# Tuning a minibinder against a Pseudomonas DUF4145 protein

The target is a DUF4145 domain-containing protein from Pseudomonas. Its binding site lies toward the C-terminal end of the sequence shown and consists mostly of helices, with some loop residues.

Target sequence: MNVESIEKDFRTLVEGETDLLNLVVKLHFSIDKVLDKTLFEALPMANVMELRRVSFLLKFDFLSALGVLSSDVRKFFDYCNGIRNTFAHNPYAIFSDKDVSKAKSLLLSHQCSVVPKSFRTEKNSVEVLKTLFTVCFLQVVVSYEDLCRKKVLNLITSEMTYEAAVGKERKFQGKKSVHEEFEHRCVERLGVLYPAIKSGEYYNKAIFK

The starting design is a 66-residue minibinder: MSKRFKRKARADLYRARRKLVKIFGEGQLEGFTEDFIDDFVDNATKDQVQNLVDFFAEFDLEDFFL

This is the structural model for those sequences.
Amino acid sequence: MNVESIEKDFRTLVEGETDLLNLVVKLHFSIDKVLDKTLFEALPMANVMELRRVSFLLKFDFLSALGVLSSDVRKFFDYCNGIRNTFAHNPYAIFSDKDVSKAKSLLLSHQCSVVPKSFRTEKNSVEVLKTLFTVCFLQVVVSYEDLCRKKVLNLITSEMTYEAAVGKERKFQGKKSVHEEFEHRCVERLGVLYPAIKSGEYYNKAIFK
Amino acid sequence: MSKRFKRKARADLYRARRKLVKIFGEGQLEGFTEDFIDDFVDNATKDQVQNLVDFFAEFDLEDFFL
């Protein structure tokens, strides 16, 4: 399962959904799945972990402890999880004007660049709800991609350090520097190990700024 | 290989390792350990040691992080 597949599933699941309970469940599930994928990449022996037994917030807290997710955004994930829990216990629950105001306060206090300027005056509870969950989803996706890139950088660093230590010839295909060879290998290896991950520079700059 | 050369080479390689630890974390470096550096400086040829020192002099990983 790759990042492109998860993002496609997210868009498919939420497109056209009009029932509030179904929407909350789908949005929460989407975040939970990318938390699982990120934990799998972050833990040395992740395959021995029964992720179905790990709560949504505990997954966040593990990733935060590992330095993958910032503790500064925990309050968003806690709020999303609370909303999902409320709807799980009362399928007729509403997303009240008070809930809308709290969600807007959280999002606007972080100056998230993906939030449109018109959001301050947005009163549609469904649109506010979607925005809150989408920001959390994208934060985890960006963190997942950054983690995978960092793992590739580490792998290539180790390989080139070893080659230098054993005196292996470092002639490169028209490239003239260690820097250029490193960049080439990282791009190539990323394409092999994580083919769905693109150069997502705007993700790194856009979320929670 | 002189004691002065070994001392400088060890210092250079430890400095490179500390930069990598800052970026990747202590447990994430495969094979570039303090034990490796000490053994390598003591037992490799002068040319091999200089080659690794020169690699890290050219290599600036910080250029690849946002």
């Amino acid at each position: 399962m790759n990042v492109e597949s998860i993002e496609k599933d997210f868009r498919t699941l939420v497109e056209g959904e009009t029932d509030l309970l179904n929407l909350v469940v789908k949005l929460h599930f989407s975040i939970d799945k990318v938390l699982d994928k990120t934990l799998f990449e972050a833990l040395p022996m992740a395959n021995v972990m029964e992720l179905r037994r790990v709560s949504f917030l505990l997954k966040f807290d593990f990733l935060s402890a590992l330095g993958v997710l910032s503790s500064d955004v925990r309050k968003f994930f806690d709020y999303c999880n609370g909303i999902r829990n409320t709807f799980a216990h009362n399928p007729y629950a509403i997303f009240s004007d008070k809930d809308v105001s709290k969600a807007k306060s959280l999002l606007l206090s972080h100056q998230c660049s993906v939030v449109p300027k018109s959001f301050r005056t947005e009163k549609n509870s469904v649109e506010v709800l979607k925005t809150l969950f989408t920001v959390c989803f994208l934060q985890v996706v960006v963190s997942y991609e950054d983690l995978c890139r960092k793992k590739v950088l580490n792998l290539i660093t180790s390989e080139m350090t070893y080659e230098a230590a054993v005196g292996k010839e470092r002639k490169f295909q028209g490239k003239k520097s260690v820097h250029e060879e490193f960049e080439h290998r990282c791009v190539e290896r990323l394409g092999v190990l994580y083919p769905a991950i693109k150069s997502g520079e705007y993700y790194n700059k856009a979320i929670f700024k | 290989m002189s004691k002065r050369f070994k001392r400088k080479a060890r210092a250079d390689l430890y400095r490179a390792r500390r930069k990598l630890v800052k970026i990747f974390g202590e447990g994430q470096l495969e094979g570039f350990t303090e034990d490796f550096i000490d053994d390598f400086v003591d037992n490799a040829t002068k040319d091999q040691v200089q080659n690794l020192v020169d690699f890290f002099a050219e290599f600036d990983l910080e250029d690849f992080f946002l």

All structures and outcomes here are computed predictions, and none is a laboratory measurement. Each variant adds mutations to the running best binder and is compared with it.

## 1. What does Y14->K do in helix 1?

It underperforms the starting design in silico. Neither tyrosine nor lysine keeps a lasting contact with the target here, so the interface does not explain the loss.

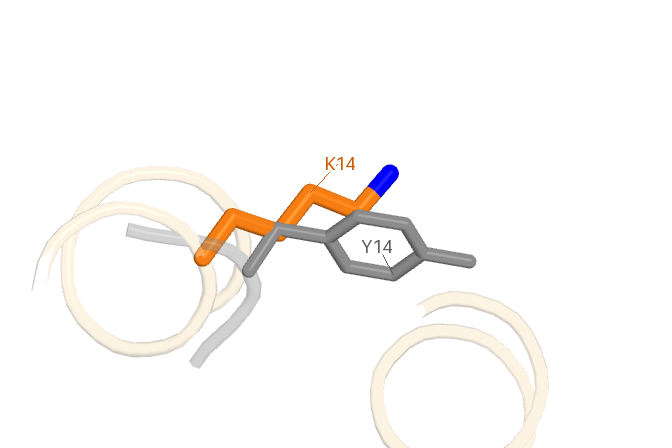
Y14->K, with no target residue near enough to draw; close-ups show old side chains in gray, new ones in orange and target residues in blue. Dashes in these pictures mark polar contacts in a single prediction; some don't hold up in repeat predictions, and the text doesn't count them.

## 2. How do Q28->E, N51->D and F59->L fare together?

They are predicted to destabilize the complex greatly. The binder's Q28 makes a backbone hydrogen bond to target N154, N51 bonds to the backbone of target A164, and F59 rests on target V178 and F182. The variant cannot be placed reliably, and either the added negative charges or the lost ring could be responsible.

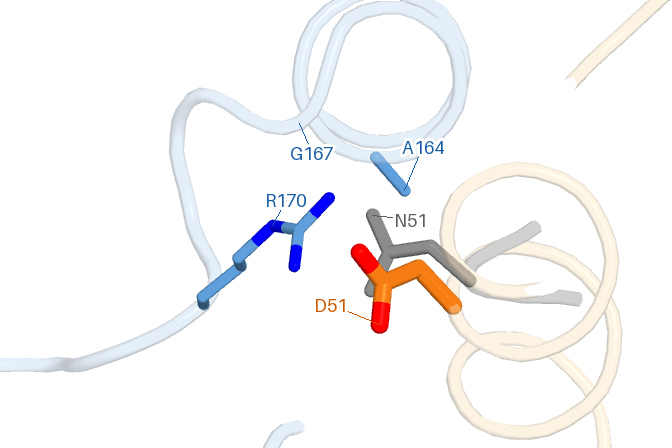
N51->D beside target A164, G167 and R170.

## 3. What about F59->M alone?

This loop mutation is inferior by the score. Phenylalanine lies against target V178 and F182, whereas methionine leaves the binder's placement uncertain. A flexible chain probably fits this hydrophobic patch less well than a flat ring.

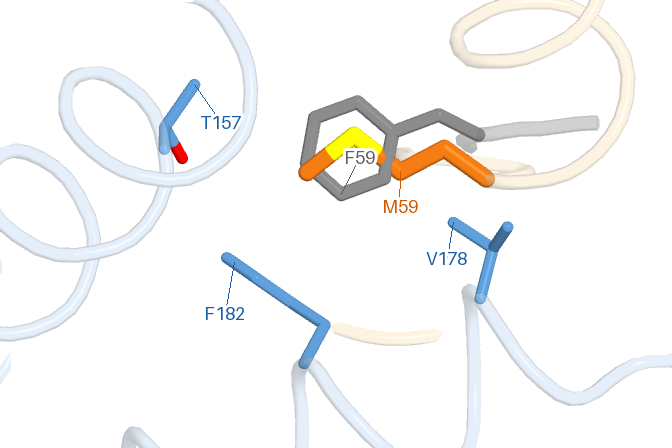
F59->M with target T157, V178 and F182.

## 4. How does helix 3 respond to N51->D, F56->L and E58->G?

The combination is predicted to be highly damaging. The original residues meet target A164, T161 and V178, respectively, and no clear binding mode remains after the change. This variant cannot separate the three effects.

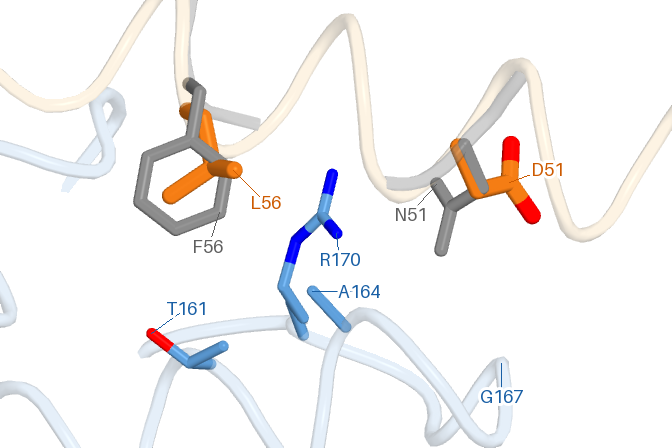
N51->D and F56->L, overlaid on the earlier pose, near target T161, A164, G167 and R170.

## 5. What happens with F55->I?

The variant underperforms by a wide margin in silico. From helix 3, the binder's F55 spans target M160, T161, A164 and V178. Isoleucine yields no dependable arrangement, plausibly because its shorter, branched side chain cannot bridge that surface.

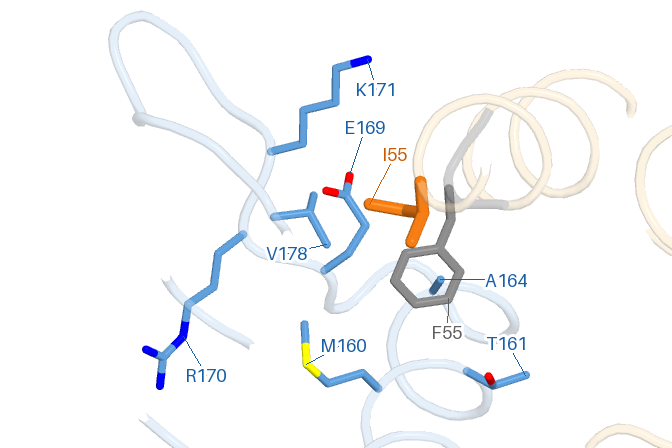
F55->I among target residues including M160, T161, A164 and V178.

## 6. What does E58->G do by itself?

It is predicted to be very harmful. The glutamate leans on target V178, and with glycine the binder finds no convincing position. Glycine removes the side chain and may also loosen helix 3.

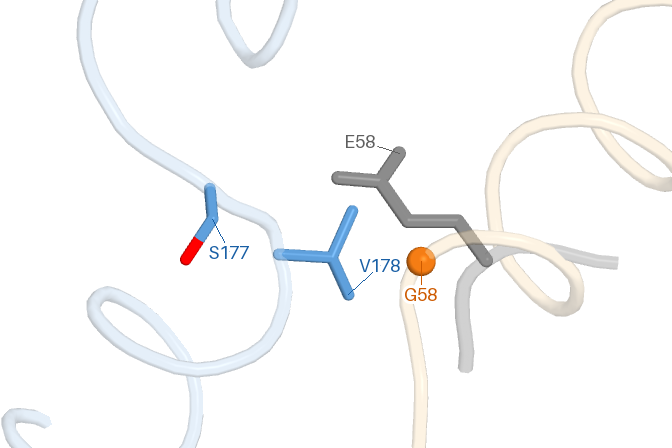
E58->G next to target S177 and V178.

## 7. How does F24->A affect the complex?

It is predicted to destabilize the complex sharply. The binder's F24, in helix 1, nestles among target K150, L153, N154 and T157. The alanine variant has no trustworthy placement, likely because a methyl group leaves most of that space empty.

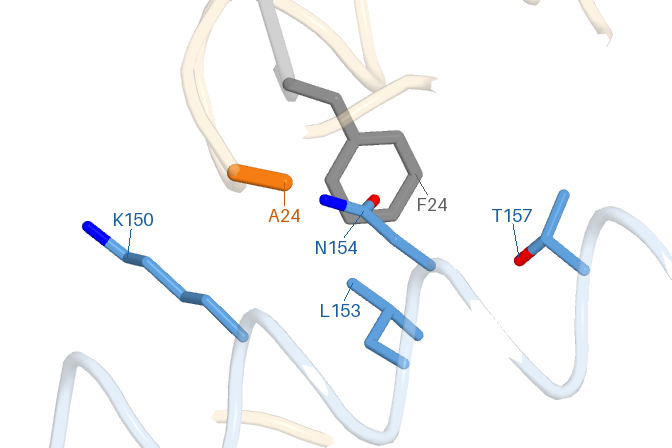
F24->A facing target K150, L153, N154 and T157.

## 8. What comes of L20->P, E30->Q and F59->P?

This set is far inferior by the score. The binder's L20 sits on target T157, E30 grazes target S158, and F59 covers target V178 and F182. The variant's docking is unresolved. Proline could disrupt helix 1 at position 20, and losing the ring at 59 may add to the cost.

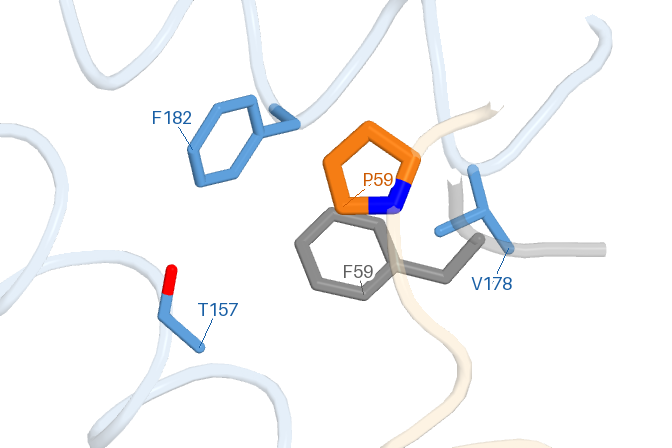
F59->P, superimposed on the earlier pose, with target T157, V178 and F182.

## 9. Where do F40->I, N51->S and L52->N lead?

Together they are predicted to be severely damaging. The original residues, from binder helices 2 and 3, gather around target A164 and A165, but the variant has no settled position. Polar asparagine may suit these alanines poorly, though no single mutation can be blamed.

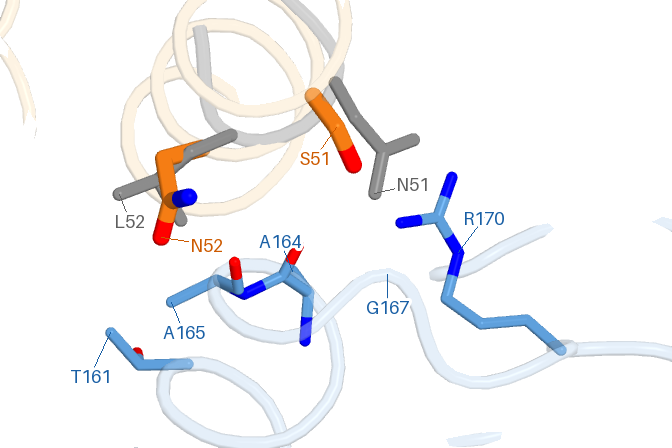
N51->S and L52->N, laid onto the earlier pose, near target T161, A164 and A165.

## 10. Does L52->I make a difference?

Yes, it underperforms badly in silico. Leucine fits against target A164 and A165, while its isomer leaves the binding mode in doubt. Both are hydrophobic, so shape probably matters: isoleucine branches closer to the backbone and is less at home in a helix.

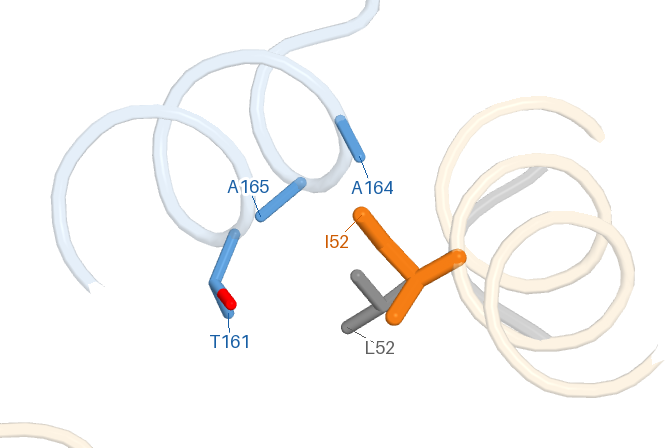
L52->I, overlaid on the earlier pose, beside target T161, A164 and A165.

## 11. What is the effect of E58->K, F59->L and F64->W?

The trio is predicted to be very harmful, leaving the starting design as the running best. The binder's E58 and F59 share target V178, while F64 meets target H179, F182 and E183. No reliable complex emerges, and the effects of charge reversal and altered bulk cannot be untangled.

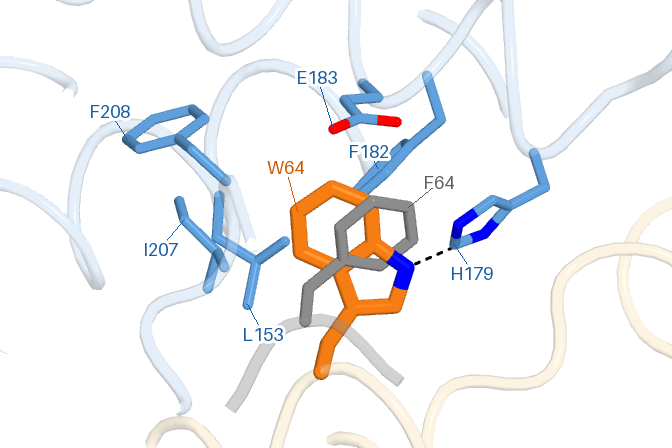
F64->W among target residues including H179, F182 and E183.

## 12. How does F64->Y fare in helix 4?

It is predicted to stabilize the complex, and this variant becomes the running best. Tyrosine keeps the ring against target H179, F182 and E183 and adds hydrogen bonds to H179 and E183. Its hydroxyl seems well matched to the polar rim of this patch. The binder's E58 also gains a backbone hydrogen bond to target H179.

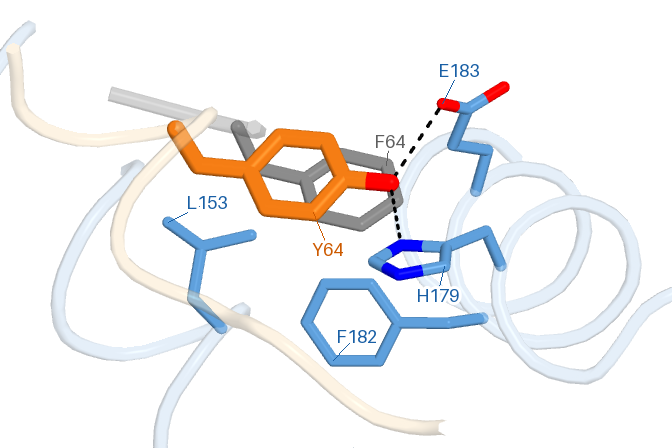
F64->Y with target L153, H179, F182 and E183.

## 13. What follows from F32->W, Q48->L and D60->L?

The result is far inferior by the score. The binder's F32 rests on target T161, while Q48 and D60 only brush target A165 and H179, respectively. The variant cannot be positioned with confidence. Crowding by tryptophan or exposure of the leucines might contribute.

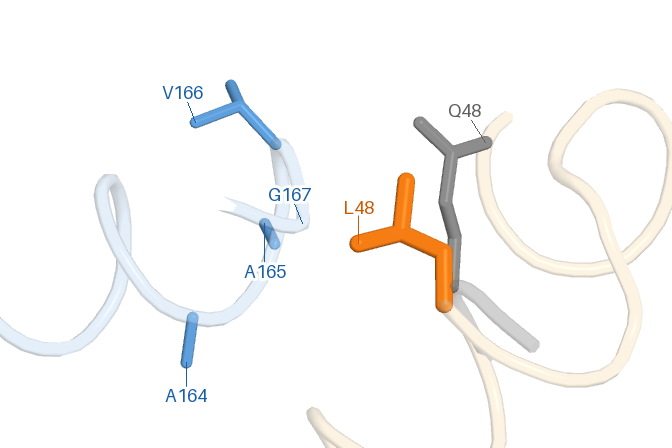
Q48->L, superimposed on the earlier pose, near target A164, A165, V166 and G167.

## 14. What does E58->G do with Y64 in place?

Again it is predicted to be highly damaging. The binder's E58 now combines packing against target V178 with a backbone hydrogen bond to H179, whereas glycine merely skims target K175, V178 and H179. Losing that bond too suggests that glutamate helps hold the local backbone in position.

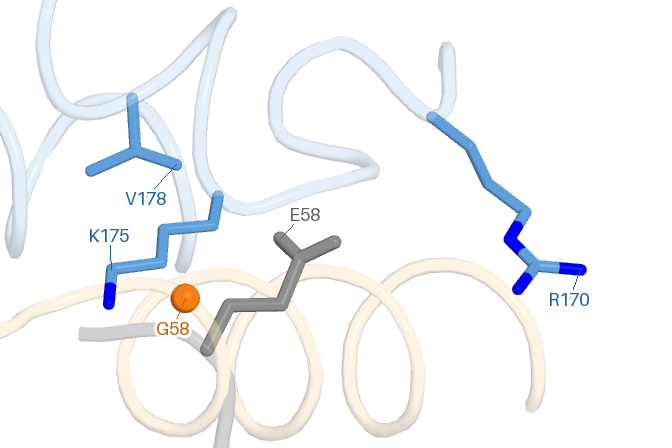
E58->G with target R170, K175 and V178.

## 15. What happens with F24->Y?

It is predicted to destabilize the complex markedly. Phenylalanine contacts target K150, L153, N154 and T157, but tyrosine gives no well-defined complex. Unlike binder position 64, this spot may offer a hydroxyl neither room nor a suitably placed partner.

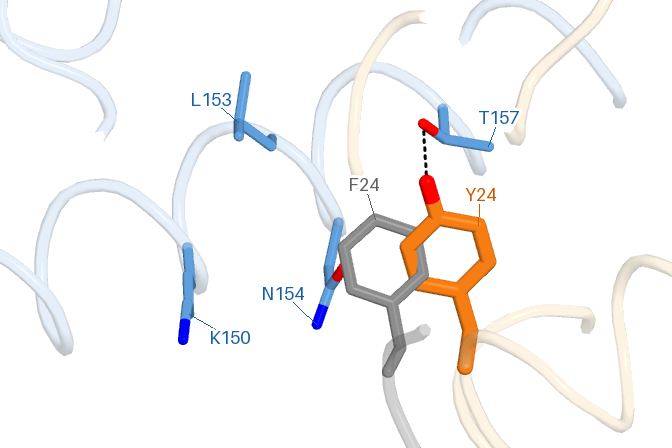
F24->Y beside target K150, L153, N154 and T157.

## 16. How does L61->I compare?

It outperforms the running best in silico and is carried forward with Y64. Leucine in helix 4 presses against target T157 and F182, while isoleucine touches them only lightly. The contacts do not explain the gain.

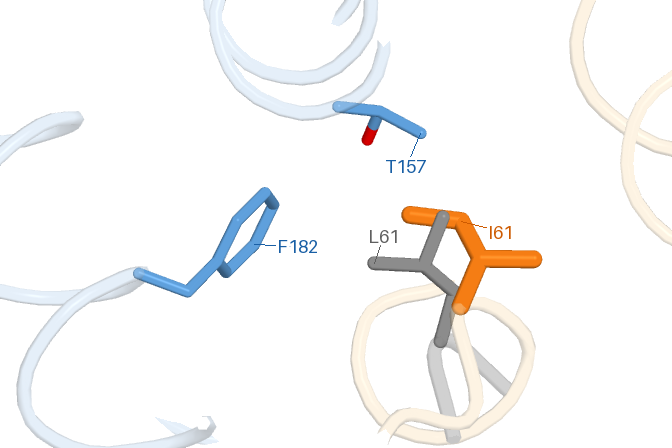
L61->I next to target T157 and F182.

## 17. What about F24->M?

Methionine is predicted to be very harmful. The ring it replaces lies against target K150, L153 and N154, and without it the binder's placement is unclear. Taken with alanine and tyrosine, this suggests a site that favors phenylalanine's particular shape.

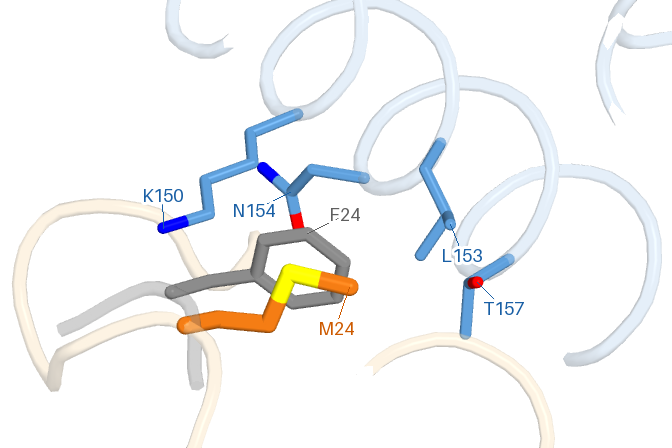
F24->M facing target K150, L153, N154 and T157.

## 18. What do E30->P, F40->H and D63->R do together?

They are predicted to be advantageous, and all are kept. Binder loop position 30 has no persistent target contact before or after. Histidine takes over phenylalanine's packing against target A165, and arginine, like aspartate, rests on target H179.

Elsewhere, the binder's Q48 gains a hydrogen bond to the backbone of target V166, while target H179 gains packing from F59 and a backbone hydrogen bond from D60. Proline may stiffen the loop, and arginine may complement nearby target E183, but no mutation can be credited alone.

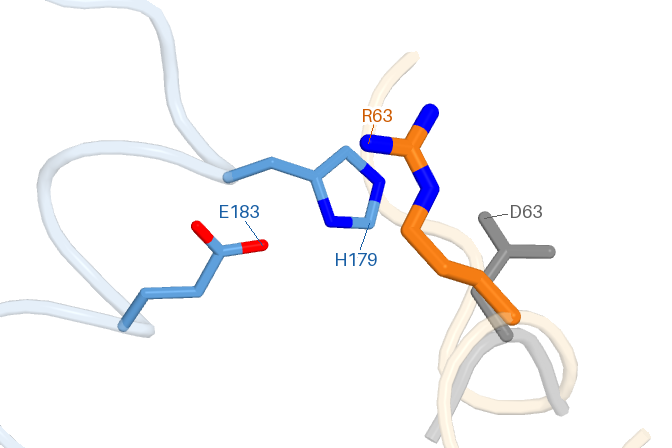
D63->R with target H179 and E183.

## The resulting design

This last variant is the overall best, far superior to the start by the score, and its predicted interface is confident. It carries E30->P, F40->H, L61->I, D63->R and F64->Y.

Final sequence: MSKRFKRKARADLYRARRKLVKIFGEGQLPGFTEDFIDDHVDNATKDQVQNLVDFFAEFDIERYFL

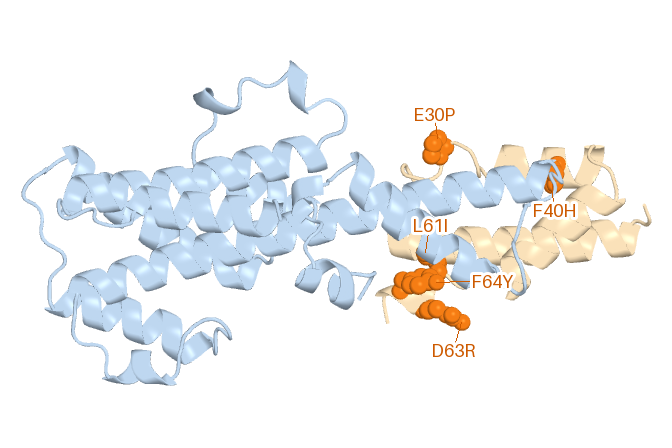
The final complex, with the target in pale blue, the binder in pale orange and side chains that differ from the start as orange spheres.

## What this target wants from a binder

The predictions favor a closely fitted hydrophobic face. That means phenylalanine at binder position 24 against target K150, L153 and N154, at 55 across target M160, A164 and V178, and at 59 on target V178 and F182. Leucine is preferred at 52, over target A164 and A165.

Around target H179, they favor glutamate at binder position 58 and tyrosine at 64, whose ring packs while its hydroxyl can form hydrogen bonds. Isoleucine at 61 is also favored, as are P30, H40 and R63 as a group.

By the same predictions, a binder should avoid alanine, methionine or tyrosine at 24, isoleucine at 52 or 55, glycine at 58 and methionine at 59. Even conservative swaps depend on their setting: phenylalanine to tyrosine and leucine to isoleucine are each predicted to be helpful at one position and very harmful at another.